User: The surface this nanobody covers is a patch of strands and neighbouring loops on a lipid/polyisoprenoid-binding YceI-like domain protein from Bacteroidota.

The target is: MKNLMLTCIVLFTTPIIAQTKTHILNTEQSVINWQGSYSFSFSEHRGTVQFKKGSLITTDGNIINGTFVIDMTTISNEDYLKGWGPVKHLRNKDFFDVDSFPEASLVITSINYFKNTNTHEVFANLKIKGISKPVKFYANVDGNKKTFKTKFIIDRTRWGITYNNELKDKTISDAVEFDVLLQF

The starting nanobody is: QVQLVESGGGSVQAGGSLRLSCAASGTTLGDLRTGWFRQAPGKEREGVAALIPLLGLTYYADSVKGRFTVSLDNAKNTVYLQMNSLKPEDTALYYCAARAYFFVWPVEEERYVYWGQGTQVTVSA

Computed backbone of the complex, before any changes:
Amino acid sequence: MKNLMLTCIVLFTTPIIAQTKTHILNTEQSVINWQGSYSFSFSEHRGTVQFKKGSLITTDGNIINGTFVIDMTTISNEDYLKGWGPVKHLRNKDFFDVDSFPEASLVITSINYFKNTNTHEVFANLKIKGISKPVKFYANVDGNKKTFKTKFIIDRTRWGITYNNELKDKTISDAVEFDVLLQF
Amino acid sequence: QVQLVESGGGSVQAGGSLRLSCAASGTTLGDLRTGWFRQAPGKEREGVAALIPLLGLTYYADSVKGRFTVSLDNAKNTVYLQMNSLKPEDTALYYCAARAYFFVWPVEEERYVYWGQGTQVTVSA
């Protein structure tokens, strides 16, 4: 009895290993600009707030998540001389309540990349005043400069920030506008 | 160049209705904050209604709540003010205005407010 053994040689290809990198936020070179306005006026108040820390994670150069912590105690108004005017009110309990909630955070949940416009559609959870809500914004990412730029708008009442001026004609808009530069 | 052109003003008796239109060129109103303002003779200009399309927010002065409705037609690039139950006190020159968001290019122009020339509304007793 002759048993014919067929030997199959299987060639194994070396798998391409995905490169995962953590990018640490440079908080000193990163900027959060904010703007608020009145409901019936195009007058505005502007200021800044600083990051405490942040990071992005990439796999093969694609952003897969990110976490950012904002130091709410740094909120400032650049339109007025130091320490007076609307900044003191923004820190109060009926607004941001900075003493009870010194940090805000943003956690990226998903990203869609649009190659034609080189834009990232970013979905995230934004936590302000202990309340987490989903937001969406568009970002421009420059891998050579290691920058992430975004501009977006929120309805502050989604975070329970409902303060308004009781004086008629001076009602405060629910819209808060942001212009953000992340440097890594 | 941005232009805002109001229309639809006129004379009407108290209790009547008018619809004001503000047609825009050189911009997309869906990307702007817009508003309706009015000025009666001898009075300061006052806000009537405002619209923030990106957030779906509308605001009304207390004097017009429940009577006036602001809306946007994106296809026509036109904002409307539907004015119902008109009163003699609503007599004024009505203006539409629009402003870019702080974050929309160009940032240097965010201080500019674009105004129409106005349309007269006269409400007789």

Where do they meet?

Advisor: The binder's CDR2 lies against target Ile153, Asp155 and the Ser39–Phe40 stretch, while CDR3 reaches target Phe42, Lys151 and Glu177. Numbering is sequential along each chain, not an antibody scheme. All structures and binding changes here are computed, not measured. Each design mutates the parent sequence, meaning the best binder so far.

User: Which binds more tightly, the parent sequence or a design with p.Leu55Asn and p.Arg99Tyr?

Advisor: The parent, by a large predicted margin. Its CDR2 Leu55 rests against target Ile153, Ile154, Asp155 and Ala175, and CDR3 Arg99 against target Phe42. The variant cannot be placed reliably. Polar asparagine may suit that largely hydrophobic patch poorly, but either mutation could be responsible.

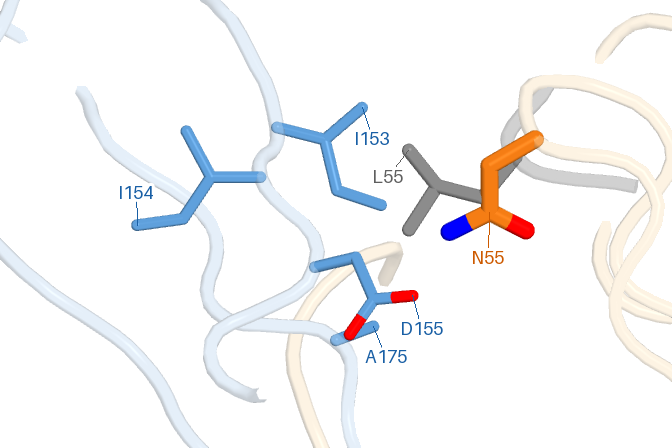
p.Leu55Asn is overlaid on the parent's pose near Ile153 and Ala175, with the old side chain gray, the new one orange and target residues blue. Throughout, dashed lines are the polar contacts of just the one model drawn; the text counts only contacts that most of the models share.

User: Is the binder worse after p.Arg33Ile and p.Ala97Ile?

Advisor: Yes, it is predicted to bind worse. CDR1 Arg33 hydrogen-bonds to target Ser37 and forms a salt bridge with target Glu177; isoleucine can do neither. CDR3 position 97 touches target Phe42 either way, while binder Phe102 loses target Asn33 and Arg46. The missing arginine is a plausible cause, though not isolated.

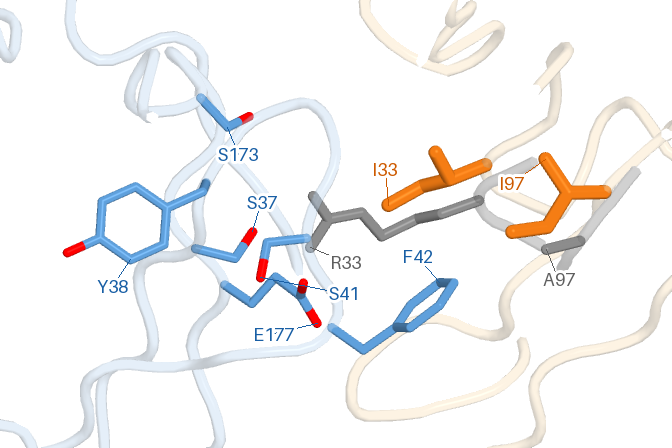
p.Arg33Ile and p.Ala97Ile are shown with target Ser37, Phe42 and Glu177.

User: How does p.Arg99Lys alone alter the interaction?

Advisor: It leaves predicted binding essentially unaltered. Lysine keeps arginine's contact with target Phe42, adding a hydrogen bond to that backbone and a salt bridge with target Glu44. These bring no clear gain, so the parent stays.

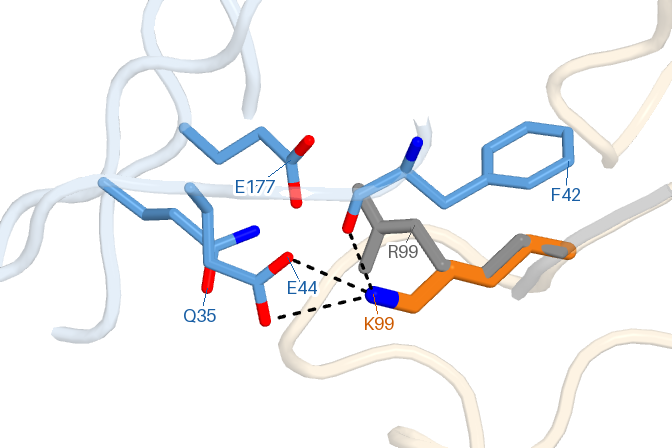
p.Arg99Lys is shown with target Phe42 and Glu44.

User: Might p.Leu55Trp, p.Ala98Thr, p.Arg99Lys and p.Val113Trp together bind more poorly?

Advisor: Yes, far poorer binding is expected, with no dependable pose. Tryptophan may crowd Leu55's place by target Ile153, or CDR3 Val113's place against target Phe42, which binder Ala98 only grazes. Lys99 is tolerated alone, so suspicion falls on the others.

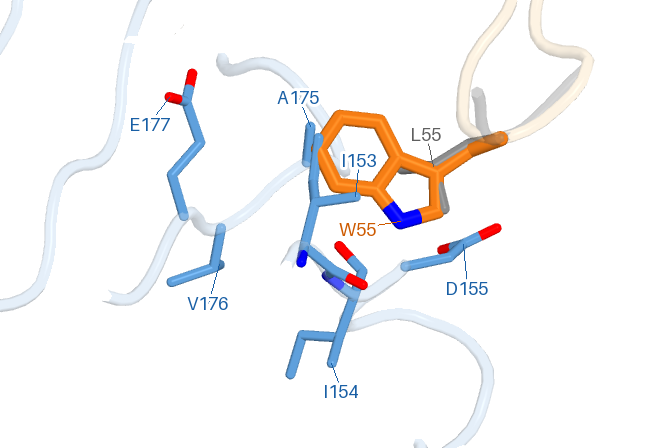
p.Leu55Trp is overlaid on the parent's pose near target Ile153, Asp155 and Ala175.

User: Which holds the target more tightly, the parent or a design with p.Ile52Met, p.Leu57Phe, p.Phe102Leu and p.Val113Ala?

Advisor: The parent, by far, in the predictions. In its CDR2, Ile52 skims target Ile153 and Leu57 meets target Asp155; in CDR3, Phe102 lies over target Gln35 and Glu177, and Val113 meets target Phe42. The variant's placement is too uncertain to show which change matters.

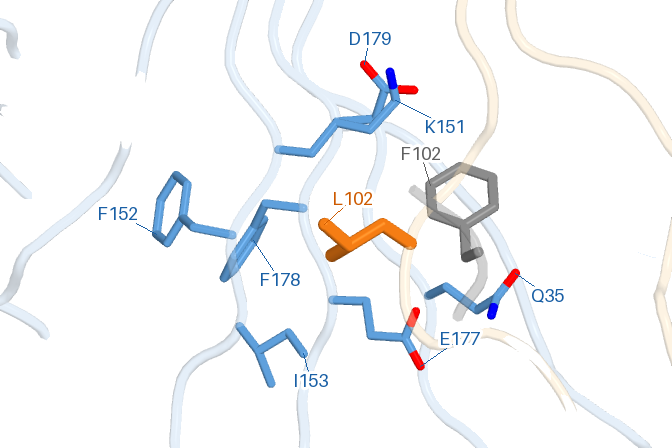
p.Phe102Leu is shown with target Gln35, Glu177 and Asp179.

User: Is the binder worse with only p.Leu57Phe?

Advisor: Yes, modelled binding is weaker. Leucine sits against target Asp155, whereas the phenylalanine design has no trustworthy pose. A rigid ring may fit badly there. This could explain part of the preceding design's larger loss.

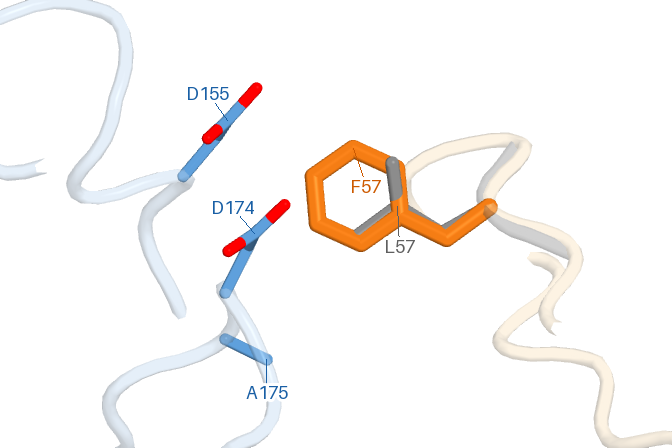
p.Leu57Phe is shown with target Asp155, Asp174 and Ala175.

User: What do p.Ala50Leu, p.Leu55Gly, p.Arg99Asp and p.Phe102Gln do to the interaction?

Advisor: They greatly diminish it in the model, leaving the binder's position unresolved. Leucine adds bulk where CDR2 Ala50 meets target Phe40, glycine removes the side chain covering target Ile153, aspartate brings negative charge near target Glu44, and glutamine replaces the ring over target Glu177. Any of these might hurt.

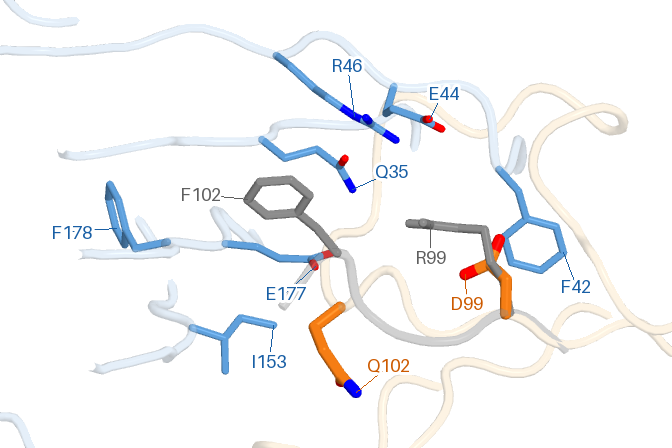
p.Phe102Gln and p.Arg99Asp are overlaid on the parent's pose near target Phe42, Glu44 and Glu177.

User: Might a design with p.Thr34Leu, p.Tyr101Leu, p.Phe102Leu and p.Trp105Pro bind more poorly?

Advisor: No, it is predicted to bind better and becomes the parent sequence. In CDR3, Leu101 keeps target Ile153 but releases Glu177. Leu102 retains its backbone hydrogen bond to target Glu177 and lies along Phe178 and Asp179. Binder positions 34 and 105 make no lasting contact before or after. Binder Arg33 trades its salt bridge for hydrogen bonds to the backbone of target Tyr38 and Ser41. The loops may settle more favorably, but no single mutation can be credited.

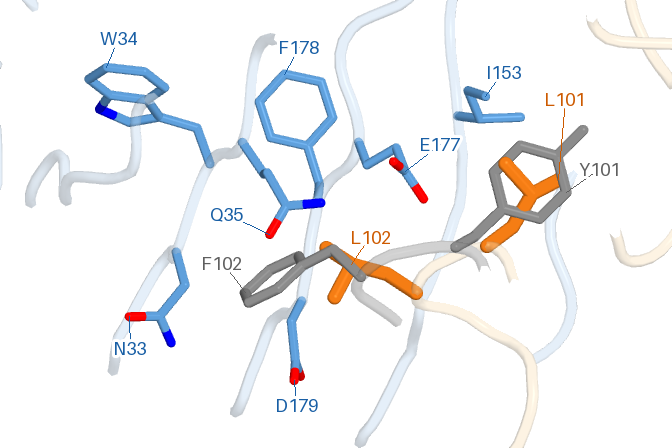
p.Phe102Leu and p.Tyr101Leu are shown with target Ile153, Glu177 and Phe178.

User: Between this parent and its p.Leu55Tyr variant, which binds more tightly?

Advisor: The parent is predicted to be far tighter. Leu55 nestles against target Ile153 and Ala175, while tyrosine yields no credible pose. This isolates the position. Considering the designs with asparagine, tryptophan and glycine too, the site probably needs a medium-sized hydrophobic side chain.

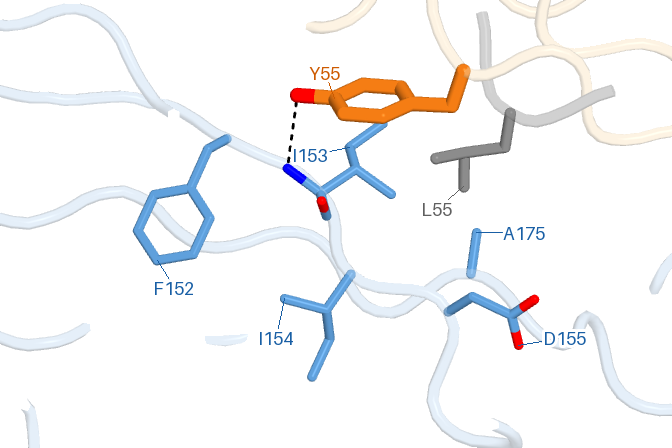
p.Leu55Tyr is shown with target Ile153, Asp155 and Ala175.

User: Is the binder worse after p.Tyr59Asp and p.Arg99Lys?

Advisor: No, computed binding improves, and both mutations carry forward. CDR2 Asp59 gives up tyrosine's contact and backbone hydrogen bond with target Asp174, but hydrogen-bonds to target Ser39 and stays against Phe40. Lys99 largely repeats what arginine does in this parent at target Phe42 and Glu44. Since lysine was neutral earlier, aspartate is the likelier contributor.

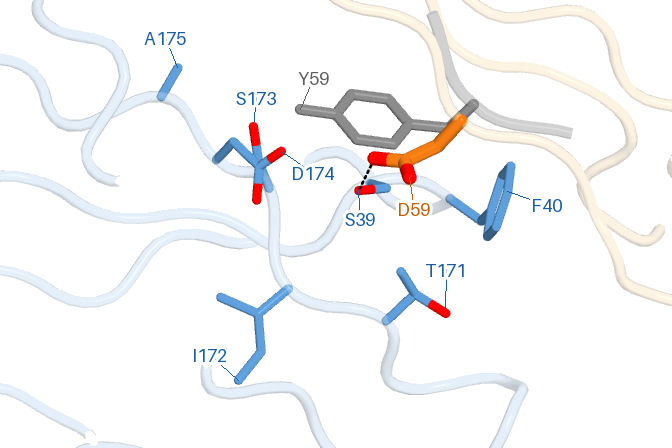
p.Tyr59Asp is shown with target Ser39, Phe40 and Asp174.

User: How do p.Arg33Ser and p.Phe103Met affect the interaction?

Advisor: The predicted interaction is diminished, so neither is kept. Serine loses Arg33's hydrogen bonds to target Ser37 and Ser41, and only brushes target Phe42. In CDR3, Phe103 lies against target Lys151, Phe152 and Ile153, a stretch methionine scarcely reaches. Both losses could matter.

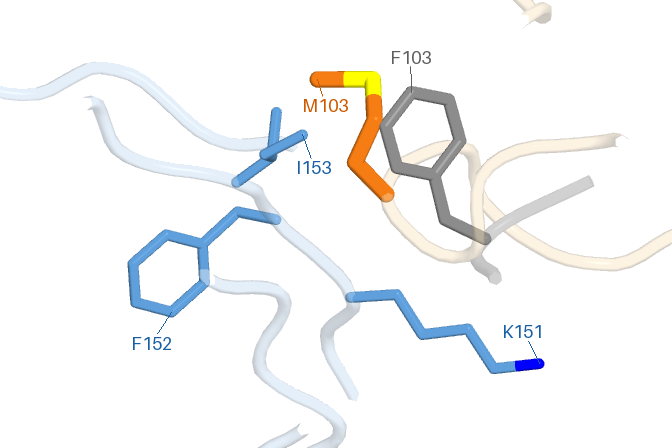
p.Phe103Met is shown with target Lys151, Phe152 and Ile153.

User: Might p.Leu32His be expected to weaken binding?

Advisor: No, the model expects stronger binding, making this the new parent sequence. Neither residue at this CDR1 position stays in touch with the target. Elsewhere, binder Leu55 gains target Ile154 and framework Trp115 gains target Phe42. The effect is presumably indirect, perhaps through loop shape.

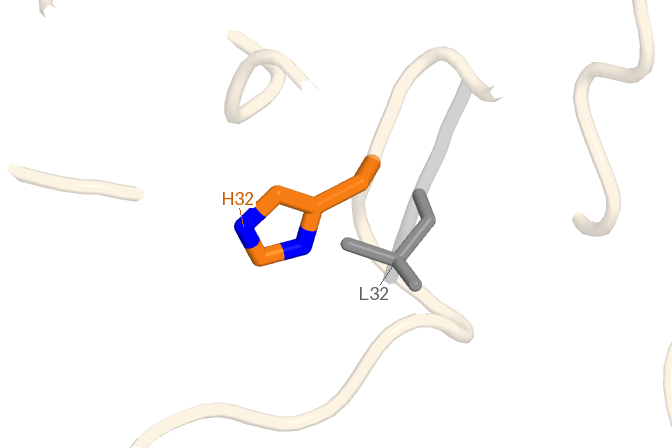
p.Leu32His is shown with no target residue near enough to draw.

User: Compare the parent with a design carrying p.Leu57Met, p.Ala98Arg, p.Leu102Val and p.Arg111Ala. Which binds more tightly?

Advisor: The parent, with a large computed advantage. Its Leu57 touches target Asp174 and Ala175, its Leu102 touches target Gln35 and Glu177, and its Arg111 has no lasting contact. A long arginine replacing Ala98, beside target Phe42, could disrupt CDR3, but without a reliable pose the cause stays open.

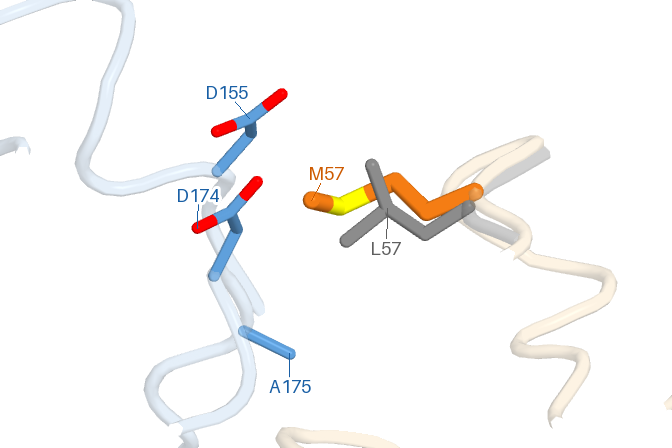
p.Leu57Met is overlaid on the parent's pose near target Asp155, Asp174 and Ala175.

User: Is the binder worse after the reversion p.Asp59Tyr?

Advisor: Yes, it is predicted to bind worse, so aspartate stays. Tyrosine regains hydrogen bonds to target Asp174 but loses the one to target Ser39. This suggests that a short hydrogen-bond acceptor beside Ser39 serves better here than a ring reaching further across the target.

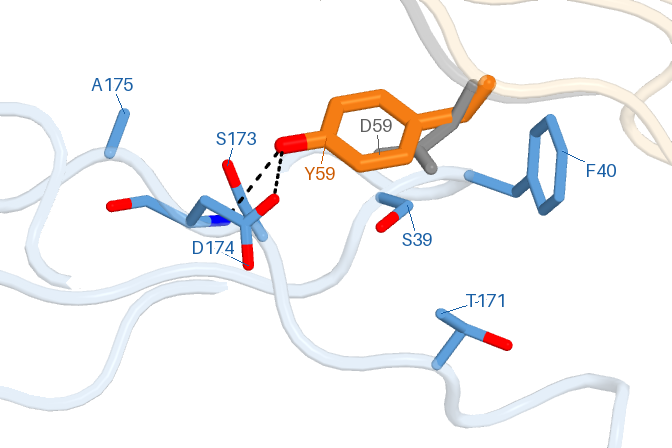
p.Asp59Tyr is shown with target Ser39, Phe40 and Asp174.

User: How does p.Val104Gly change the interaction?

Advisor: Modelled binding is about the same, and the parent stands. CDR3 Val104 only grazes target Lys151, so glycine probably has little to lose. Binder Lys99 also drops its hydrogen bond to the backbone of target Phe42, without evident cost.

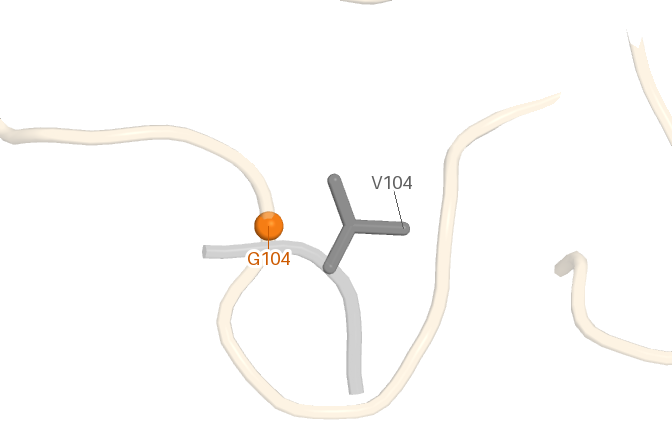
p.Val104Gly is shown with no target residue within drawing range.

User: Might p.Asp31Asn, p.Leu102Phe, p.Glu110Ser and p.Tyr112Ile together bind more poorly?

Advisor: No, similar binding is predicted, and the parent is retained. Phe102 adds target Asn33, Phe178 and Asp179 to leucine's contacts and keeps the backbone bond to Glu177. Binder positions 31 and 112 remain disengaged, and Ser110 merely skims target Arg46. Wider contact does not necessarily help.

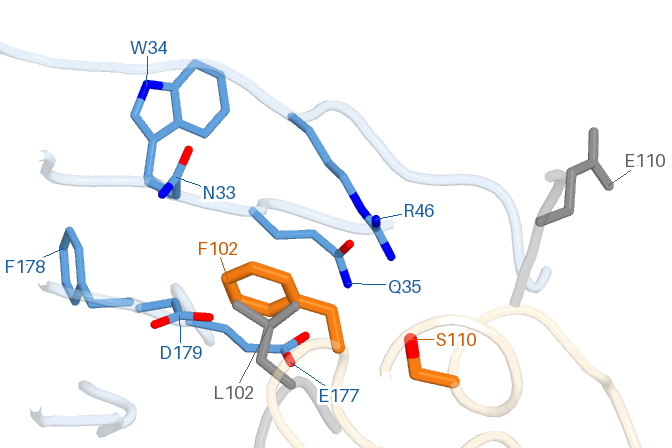
p.Leu102Phe and p.Glu110Ser are shown with target Gln35, Arg46 and Glu177.

User: Which binds more tightly, the parent or a design with p.Asp59Tyr, p.Leu102Arg, p.Phe103Leu and p.Tyr112Pro?

Advisor: Neither; they look equivalent in the predictions, so the parent stays. Tyr59 again swaps the hydrogen bond to target Ser39 for bonds to Asp174. Arg102 keeps the backbone bond to target Glu177, despite a like charge nearby on target Arg46. Leu103 holds target Lys151 and adds Phe152, Pro112 makes no lasting contact, and binder Val107 gains target Lys151. Something apparently offsets Tyr59, but the contacts do not establish what.

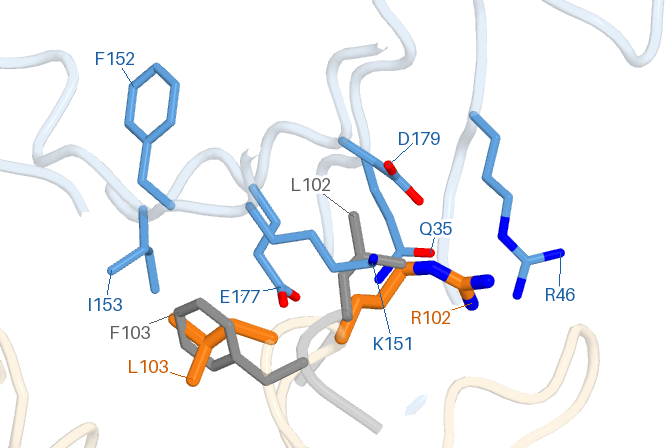
p.Leu102Arg and p.Phe103Leu are shown with target Arg46, Lys151 and Glu177.

User: Which design is best overall?

Advisor: The one combining p.Leu32His, p.Thr34Leu, p.Tyr59Asp, p.Arg99Lys, p.Tyr101Leu, p.Phe102Leu and p.Trp105Pro. It is predicted to bind far better than the start, with a confidently modelled interface.

Its sequence is: QVQLVESGGGSVQAGGSLRLSCAASGTTLGDHRLGWFRQAPGKEREGVAALIPLLGLTDYADSVKGRFTVSLDNAKNTVYLQMNSLKPEDTALYYCAAKALLFVPPVEEERYVYWGQGTQVTVSA

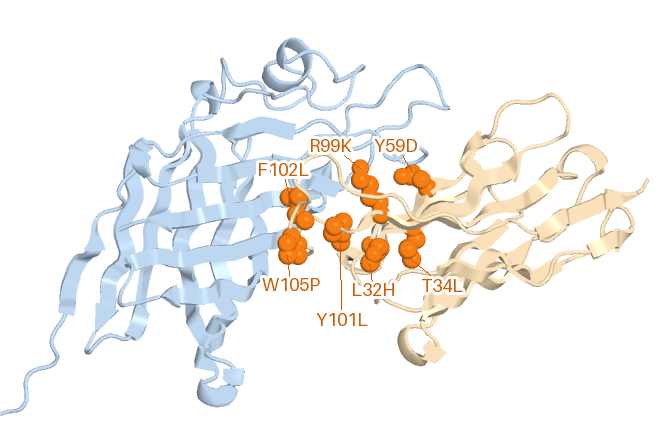
The final complex has the target in pale blue, the binder in pale orange and side chains differing from the start as orange spheres.

User: What does this target want from a binder?

Advisor: The predictions favor hydrophobic cover for two areas. Target Ile153 and Ala175 are covered by binder leucines 54, 55, 57 and 101. Target Phe40 and Phe42 are met by binder Phe37, Ala50, Ala97, Val113 and Trp115, mostly untested individually.

Around these, they favor binder Arg33 hydrogen-bonding to the target's Ser37–Ser41 loop, Asp59 pairing with target Ser39, and lysine or arginine at 99 near target Glu44. Binder position 102 keeps its backbone bond to target Glu177 with leucine, phenylalanine or arginine, while phenylalanine or leucine at 103 covers target Lys151. His32 is preferred despite lacking steady contact.

The clearest things to avoid are aromatic replacements for Leu55 and Leu57, and returning Asp59 to tyrosine on its own. Removing Arg33, or making position 55 tiny or polar, also looks unfavorable, though that evidence comes only from combined mutations.